User: The target is the histidine-containing phosphotransfer protein from Micromonas.

Target sequence: MGKTKKTLEELEDERSALEQEAYDEKTKLLNRSQFQELLELQNEEEPEFVAEIVEMYLADAKEMLNELSKLFSEEKVKEAEDGKPNYNTVRAVLHKLKGSSSTFGADGVQQKCEELREHCINEDLDKCRTGEGSLEELQSNVDILSEFLAKYTAKIKEIYELSQEAKADE

Starting minibinder: SPDIRYFMRFGEEDLARLFAANGGSVDADGDEDPLTDYVVAVLERVFPDEVDDLARRDQRNLRKLLRLIRLKSRRVVRRLQRLQQ

Predicted structure:
Amino acid sequence: MGKTKKTLEELEDERSALEQEAYDEKTKLLNRSQFQELLELQNEEEPEFVAEIVEMYLADAKEMLNELSKLFSEEKVKEAEDGKPNYNTVRAVLHKLKGSSSTFGADGVQQKCEELREHCINEDLDKCRTGEGSLEELQSNVDILSEFLAKYTAKIKEIYELSQEAKADE
Amino acid sequence: SPDIRYFMRFGEEDLARLFAANGGSVDADGDEDPLTDYVVAVLERVFPDEVDDLARRDQRNLRKLLRLIRLKSRRVVRRLQRLQQ
């Protein structure tokens, strides 16, 4: 056998460590109380609840970020009659992404959505594309959140499966 | 499910505006069931086909949606109560 099977205690410690990284004051990836409120919605009768919500969010966020990237692309700007990004559509997409991110208490992503929205109001295309408060930075924050959520849901699935094996062996 | 995606996109500010527009009160003893009823009624008015389809097709997804509605409704009530203090 190539790997030693982890105990429930070890898996719970790993899950807790992931949470502490997300709550870290320096990153503030997730709001502790709001994320805990979401986790508490999952019960034994619906053990895939959080994973399913995460899957829907990540797919939706990916689509919205792809749309934002297209809206700022040279191709789309050249197609516009005024030669500018469609800032009204950009703001509408940002509003939707901010709303869905609030489900998890994703303070970091919400803040980056707001910062990019401000650059869009000022019609500052350079700041919209790169730098502080830019689409580049928003994309990076969503990627970090996505990686965390994928690791976290895999961990809670491992914990659930091991706990069910323990009950069956009783 | 596109219905759960649509609801997830509603932020607490969006729901607070919907709650207020429908005569909701933050003095309702903090009882979340009346707020949940307001939010469901608003969703049925705004997205009637999506709510009807979900109720008919997939009771599991309906239960998930109702849990998310309750979660966001609780947050809205707490937000509105803090603003009135």

Reply: All structures and outcomes here are computed, and none has been measured.

User: What does K72R do in the binder's fourth helix?

Reply: It is predicted to be severely damaging. The binder's Lys72 rests against the target's Thr103 and hydrogen-bonds to it, whereas the arginine candidate has no reliable docked position. The charge is unchanged, so the broader tip may be a poorer fit here. The starting design remains the incumbent.

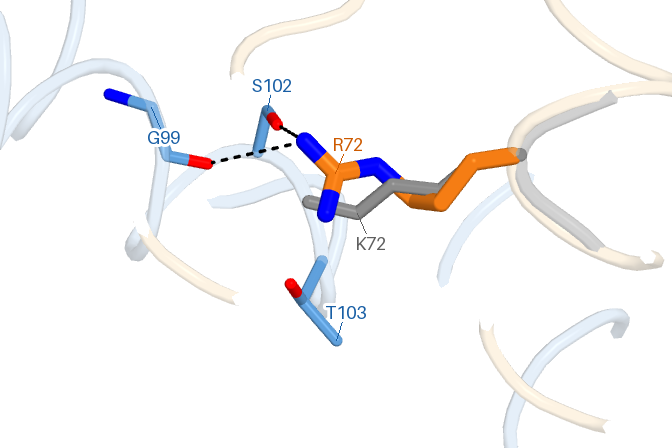
K72R near target Gly99, Ser102 and Thr103, with the old side chain gray, the new one orange and target residues blue. The close-ups each come from a single predicted structure, whose polar contacts are dashed; the text follows the consensus of the predictions, so the two can differ.

User: How about M8R, in the first helix?

Reply: That candidate ranks far lower. The binder's Met8 lies against target Tyr57 and Thr103, and its backbone hydrogen-bonds to that of target Ser100. With arginine the placement becomes uncertain, plausibly because a charged group is costly to bury where methionine's greasy chain fits.

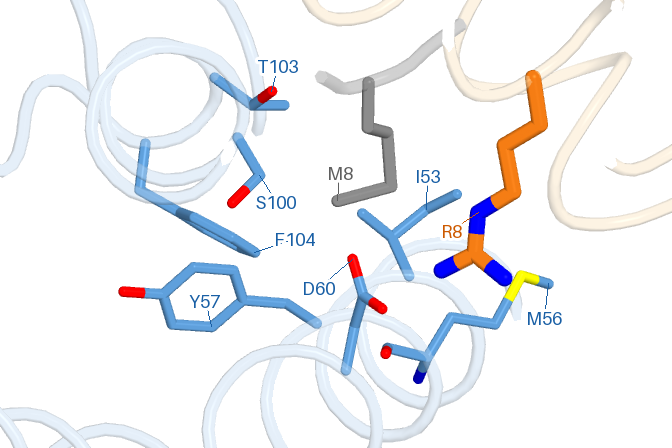
M8R overlaid on the earlier pose, with target Ile53, Met56, Tyr57 and Thr103.

User: What if R5L, also in the first helix, accompanies K72R?

Reply: The result is a large predicted loss. The binder's Arg5 touches target Asp60 and forms a salt bridge with target Glu63, which leucine cannot do. No dependable pose emerges, but K72R alone has that effect too, so leucine's share is unknown.

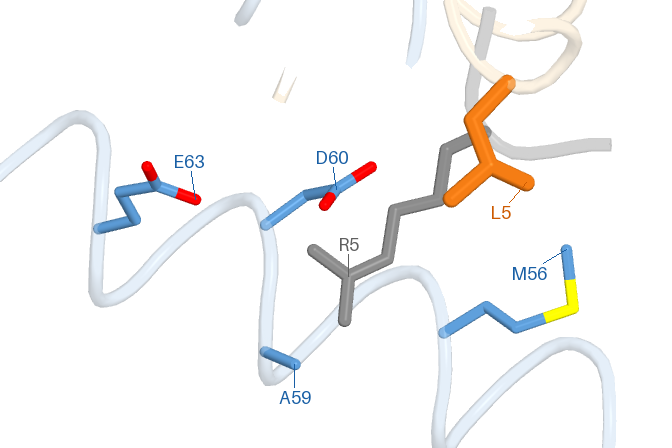
R5L beside target Met56, Asp60 and Glu63.

User: And R67T with L68M, neighbors in the fourth helix?

Reply: The pair is far inferior by the score. The binder's Arg67 engages the target through a salt bridge to Glu46, a hydrogen bond to the Leu41 backbone and contact with Phe49, while binder Leu68 meets target Ile53. The candidate cannot be placed with confidence. Threonine's short reach and lack of charge are a likely cause, though methionine may contribute.

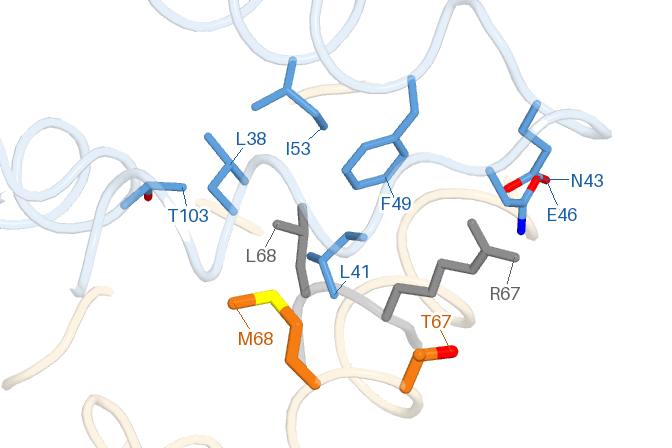
R67T and L68M overlaid on the earlier pose, with target Leu41, Glu46, Phe49 and Ile53.

User: Suppose two arginines on that helix change, as R67N and R75N.

Reply: This ranks far below the incumbent. The binder's Arg75 hydrogen-bonds to the target backbone at Gln34, Ser102 and Thr103, and pairs with target Glu37. Asparagine can donate hydrogen bonds, but is short and neutral. Losing both arginine networks probably explains why no clear binding mode appears.

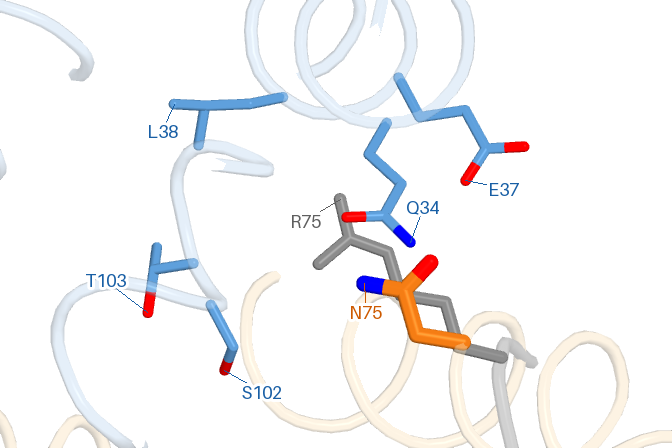
R75N among target Gln34, Glu37, Ser102 and Thr103.

User: How does K64L fare with R75D?

Reply: Together they are predicted to be very damaging. The binder's Lys64, in the fourth helix, leans on target Phe49 and forms a salt bridge with target Glu52. Leucine could supply only the nonpolar contact, and Asp75 would bring negative charge toward target Glu37. Either swap could account for the unsettled docking.

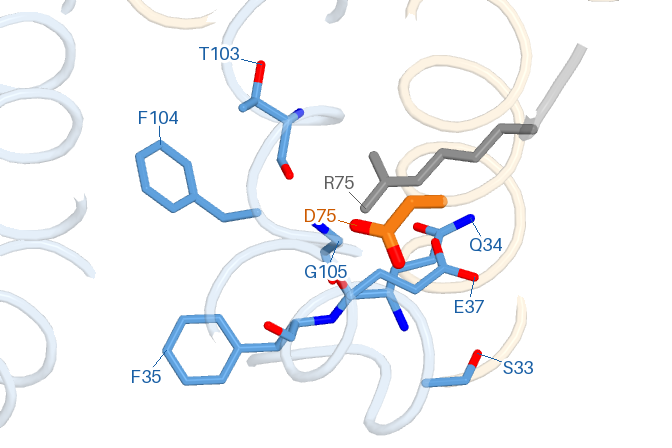
R75D overlaid on the earlier pose, with target Gln34, Glu37 and Thr103.

User: What about E12N, in the second helix?

Reply: It ranks lower. The binder's Glu12 only grazes target Gln34, and asparagine makes no lasting contact. Elsewhere, binder Met8 gains a backbone hydrogen bond to target Thr103, and binder Arg67 settles against target Leu41. These contacts do not explain the loss.

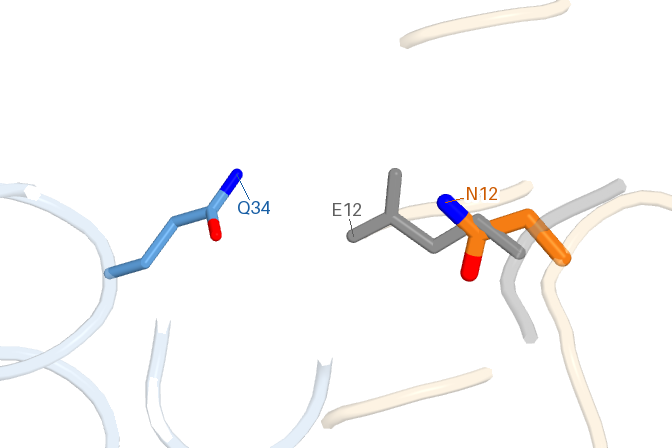
E12N near target Gln34.

User: Consider R5M with L68A.

Reply: That combination is inferior by the score. The binder's Met5 lies along target Met56, Tyr57 and Asp60 but gives up the Glu63 salt bridge, and binder Ala68 falls short of target Ile53. Binder Ile4 now reaches Ile53, and binder Met8 trades its Tyr57 contact for a backbone hydrogen bond to Thr103. Binder Arg75 loses its bond to target Ser102. The new packing apparently fails to compensate, though neither swap is isolated.

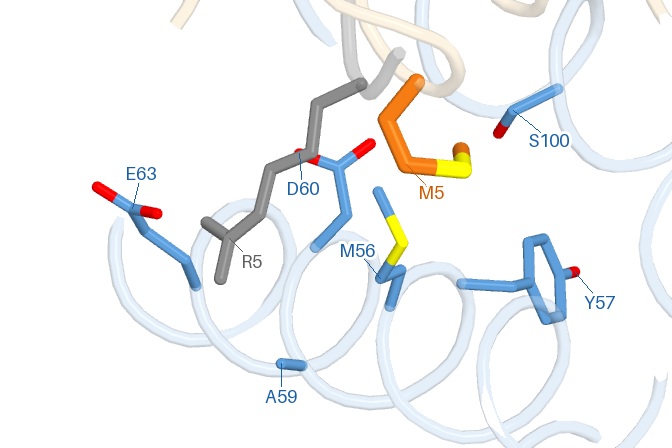
R5M with target Met56, Tyr57, Asp60 and Glu63.

User: What comes of E12P with R75S?

Reply: A large predicted loss follows, with no trustworthy pose. Serine is too short to span the target backbone sites and Glu37 as the binder's Arg75 does. Binder Glu12 has little contact to lose, but proline could disturb the second helix, so both may matter.

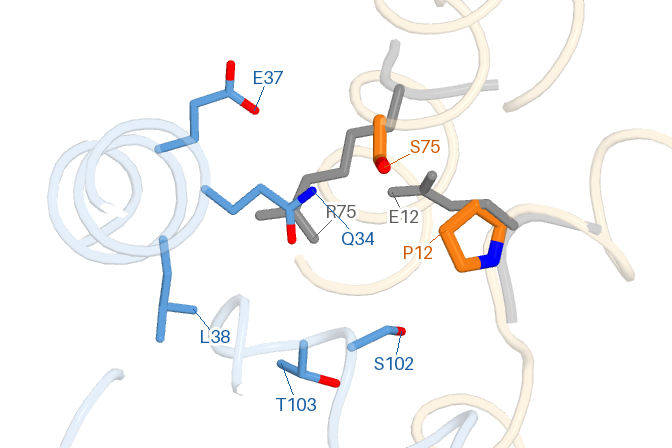
R75S and E12P with target Gln34, Glu37, Ser102 and Thr103.

User: And R75E by itself?

Reply: It ranks far lower, and the docking is again uncertain. Glutamate cannot donate the hydrogen bonds that the binder's Arg75 offers the target backbone, and would be expected to repel target Glu37. This single swap shows that position 75 matters in its own right.

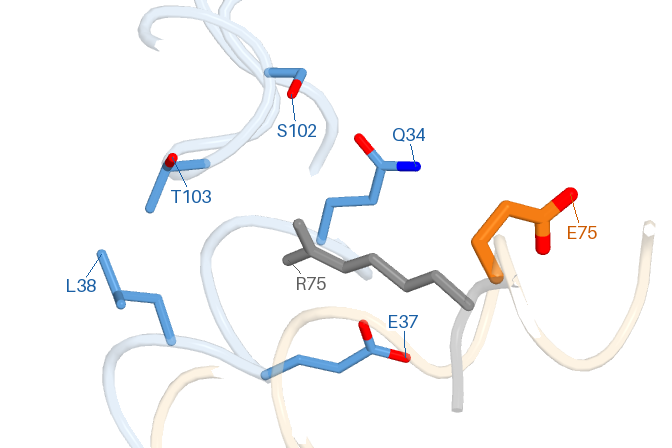
R75E overlaid on the earlier pose, with target Gln34, Glu37, Ser102 and Thr103.

User: How does K72R do alongside P2A, at the start of the first helix?

Reply: The candidate is inferior to the incumbent by the score. Neither proline nor alanine at binder position 2 holds a target contact. Binder Arg72 hydrogen-bonds to target Ser102, giving up lysine's bond and packing with Thr103. The loss is milder than for K72R alone, for reasons the contacts leave unclear.

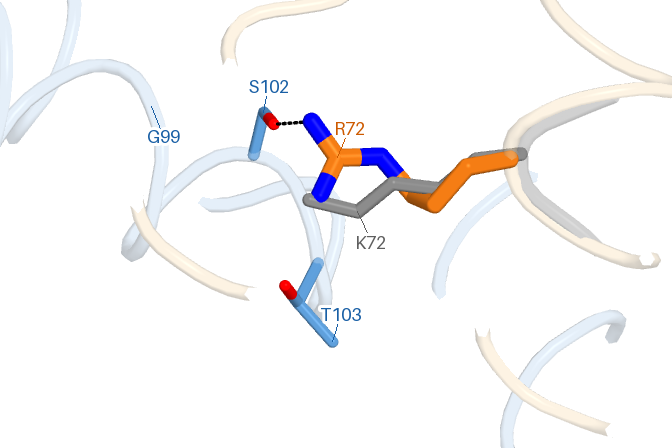
K72R with target Gly99, Ser102 and Thr103.

User: What does R67L do alone?

Reply: It is predicted to be highly damaging. Leucine might suit target Phe49, but it cannot replace the bonds from binder Arg67 to target Glu46 and the Leu41 backbone. No convincing pose results, suggesting that nonpolar contact is insufficient here. The starting design is still the incumbent.

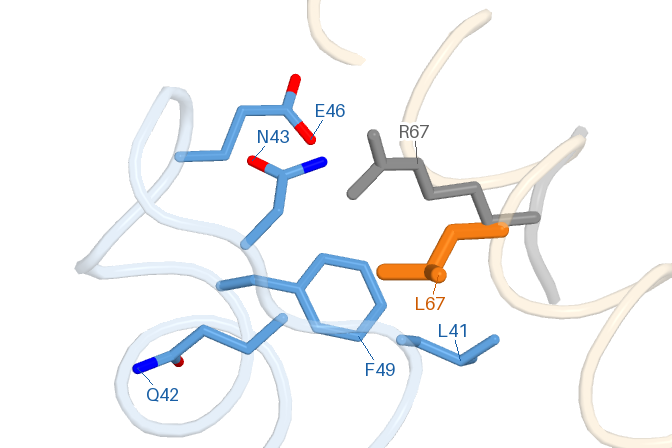
R67L overlaid on the earlier pose, with target Leu41, Glu46 and Phe49.

User: What about I4V with D14S?

Reply: They bring a steep predicted loss. In the binder's first helix, Ile4 touches target Met56, and in its second, Asp14 hydrogen-bonds to target His95. Both swaps shorten a side chain and could break those contacts. The candidate finds no well-defined position, and the two effects cannot be separated.

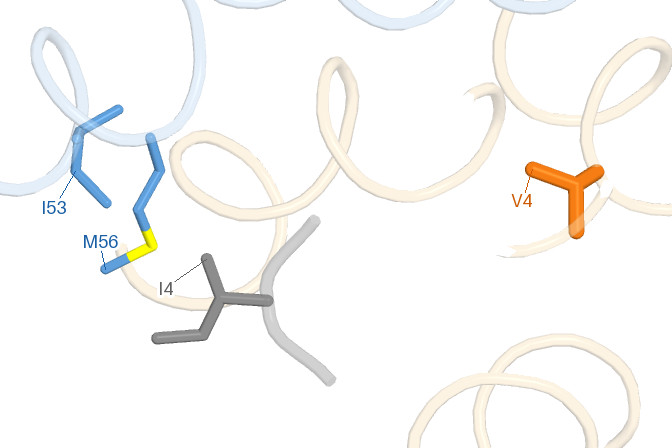
I4V overlaid on the earlier pose, with target Ile53 and Met56.

User: How about R9T in the first helix with P48S in the third?

Reply: This pair is predicted to be advantageous and becomes the incumbent. The binder's Arg9 forms a salt bridge with target Asp60, but also sits close to the positive target Lys96. Threonine keeps the Lys96 contact while shedding both the bridge and the repulsion. Binder position 48 has no stable target contact either way.

Elsewhere, binder Asn61 and Leu65 reach target Met56 and binder Leu68 reaches target Thr103, while binder Ile4 and Leu71 leave target Met56 and Leu38, respectively. Relief of charge repulsion is a plausible reason for the gain, but P48S may contribute.

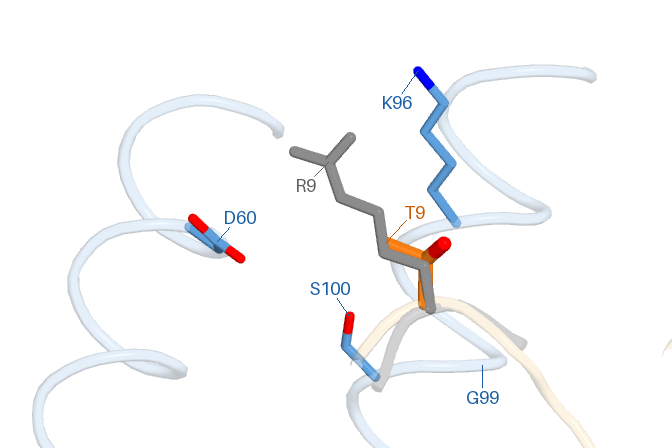
R9T with target Asp60, Lys96, Gly99 and Ser100.

User: On that incumbent, what do F10L and K72R do?

Reply: The candidate ranks higher and takes over as the incumbent. Binder position 10, in the loop after the first helix, just brushes target Gly99 and Ser102 with either side chain. Binder Arg72 bonds to target Ser102, replacing lysine's bonds to Thr103 and the Gly99 backbone.

The binder's Ile4 and Leu71 regain their contacts, and its Arg63 pairs with target Glu46. Binder Met8 loses packing against target Met56 and Ser100, and binder Asn61 leaves Met56. These mixed changes do not reveal which swap helps.

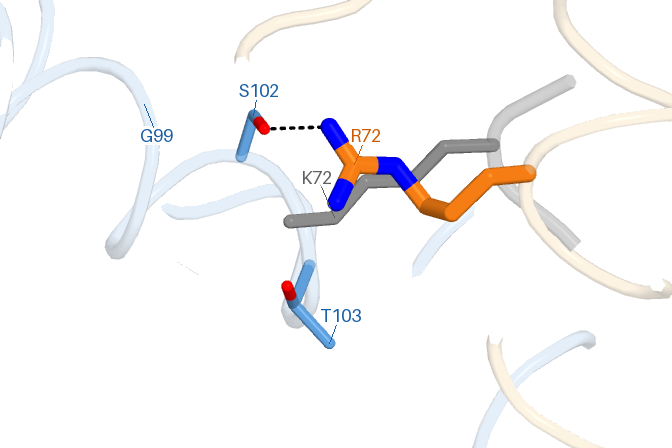
K72R beside target Gly99, Ser102 and Thr103.

User: What happens with R72K, keeping the other swaps?

Reply: That is a predicted gain, and it is carried forward. The hydrogen bond from binder position 72 moves from target Ser102 back to Thr103, which lysine's slimmer tip seems to suit. The new incumbent differs from the R9T and P48S candidate only by F10L, so that swap earns credit for the previous gain, although its faint contacts do not say why.

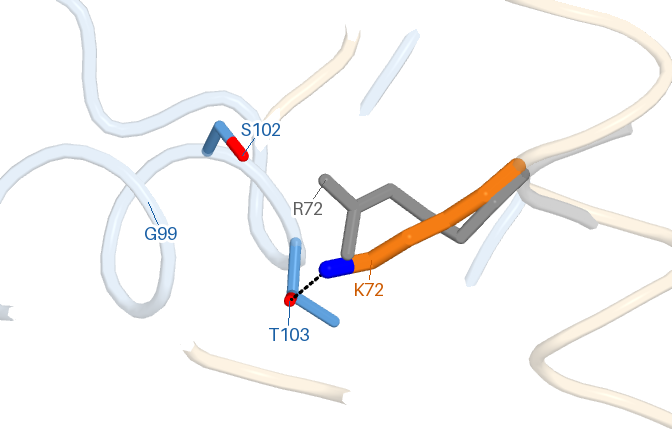
R72K with target Gly99, Ser102 and Thr103.

User: And K72E?

Reply: It is far inferior by the score, so lysine stays. Binder Glu72 still hydrogen-bonds to target Thr103, but binder Arg67 loses its packing against target Leu41, and binder Arg75 its bond to the Ser102 backbone. A bond to Thr103 is evidently not enough. Negative charge may sit poorly against this largely acidic face.

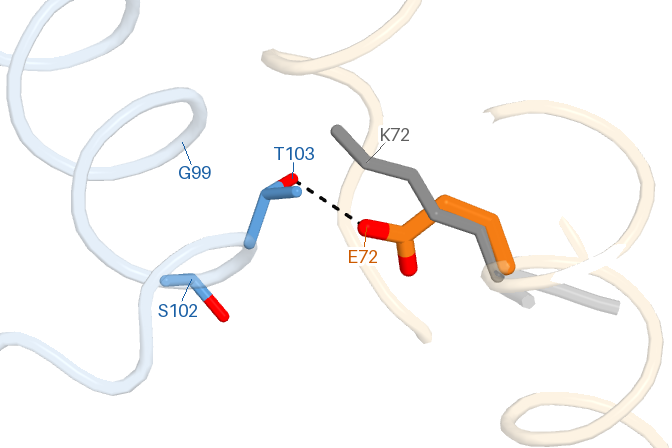
K72E with target Gly99, Ser102 and Thr103.

User: Which design is best overall, and what does this target want?

Reply: The best carries R9T, F10L and P48S. It ranks far above the start and has a confidently predicted interface.

Its sequence is: SPDIRYFMTLGEEDLARLFAANGGSVDADGDEDPLTDYVVAVLERVFSDEVDDLARRDQRNLRKLLRLIRLKSRRVVRRLQRLQQ

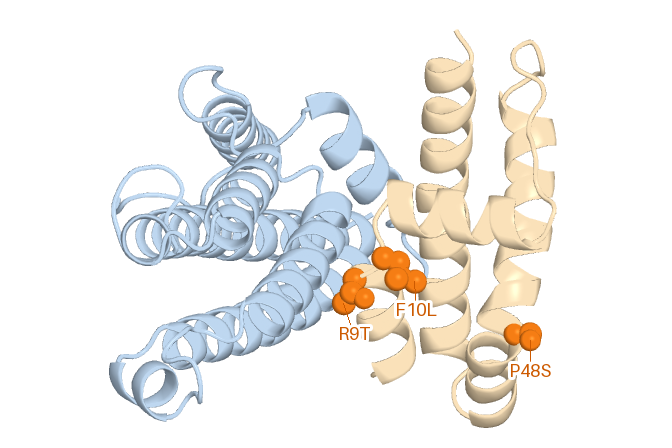
The whole final complex, with the target pale blue, the binder pale orange and side chains that differ from the start as orange spheres.

The predictions favor long, positive side chains along the binder's fourth helix. Single swaps support Arg75, which links target Glu37 with nearby backbone, Arg67, which links target Glu46 and Leu41, and Lys72 at target Thr103. With less direct evidence, binder Arg60, Arg63, Lys64 and Arg78 add salt bridges to target Glu48, Glu46, Glu52 and Glu37.

The binder's nonpolar contacts come from Met8 against target Ile53 and Tyr57, Ile4 against target Met56, and Leu71 against target Leu38 and Leu41. Its Arg5 pairs with target Asp60, and its Asp14 bonds to target His95. Leucine is favored over phenylalanine at binder position 10, and neutral Thr9 appears to suit target Lys96, though it only comes paired with Ser48.

In the binder, the predictions argue against arginine at position 8, asparagine at 12, glutamate at 72 or 75, and short or uncharged replacements for Arg67 and Arg75. Even the charge-preserving arginine at 72 ranks below lysine, so shape appears to matter as well as charge.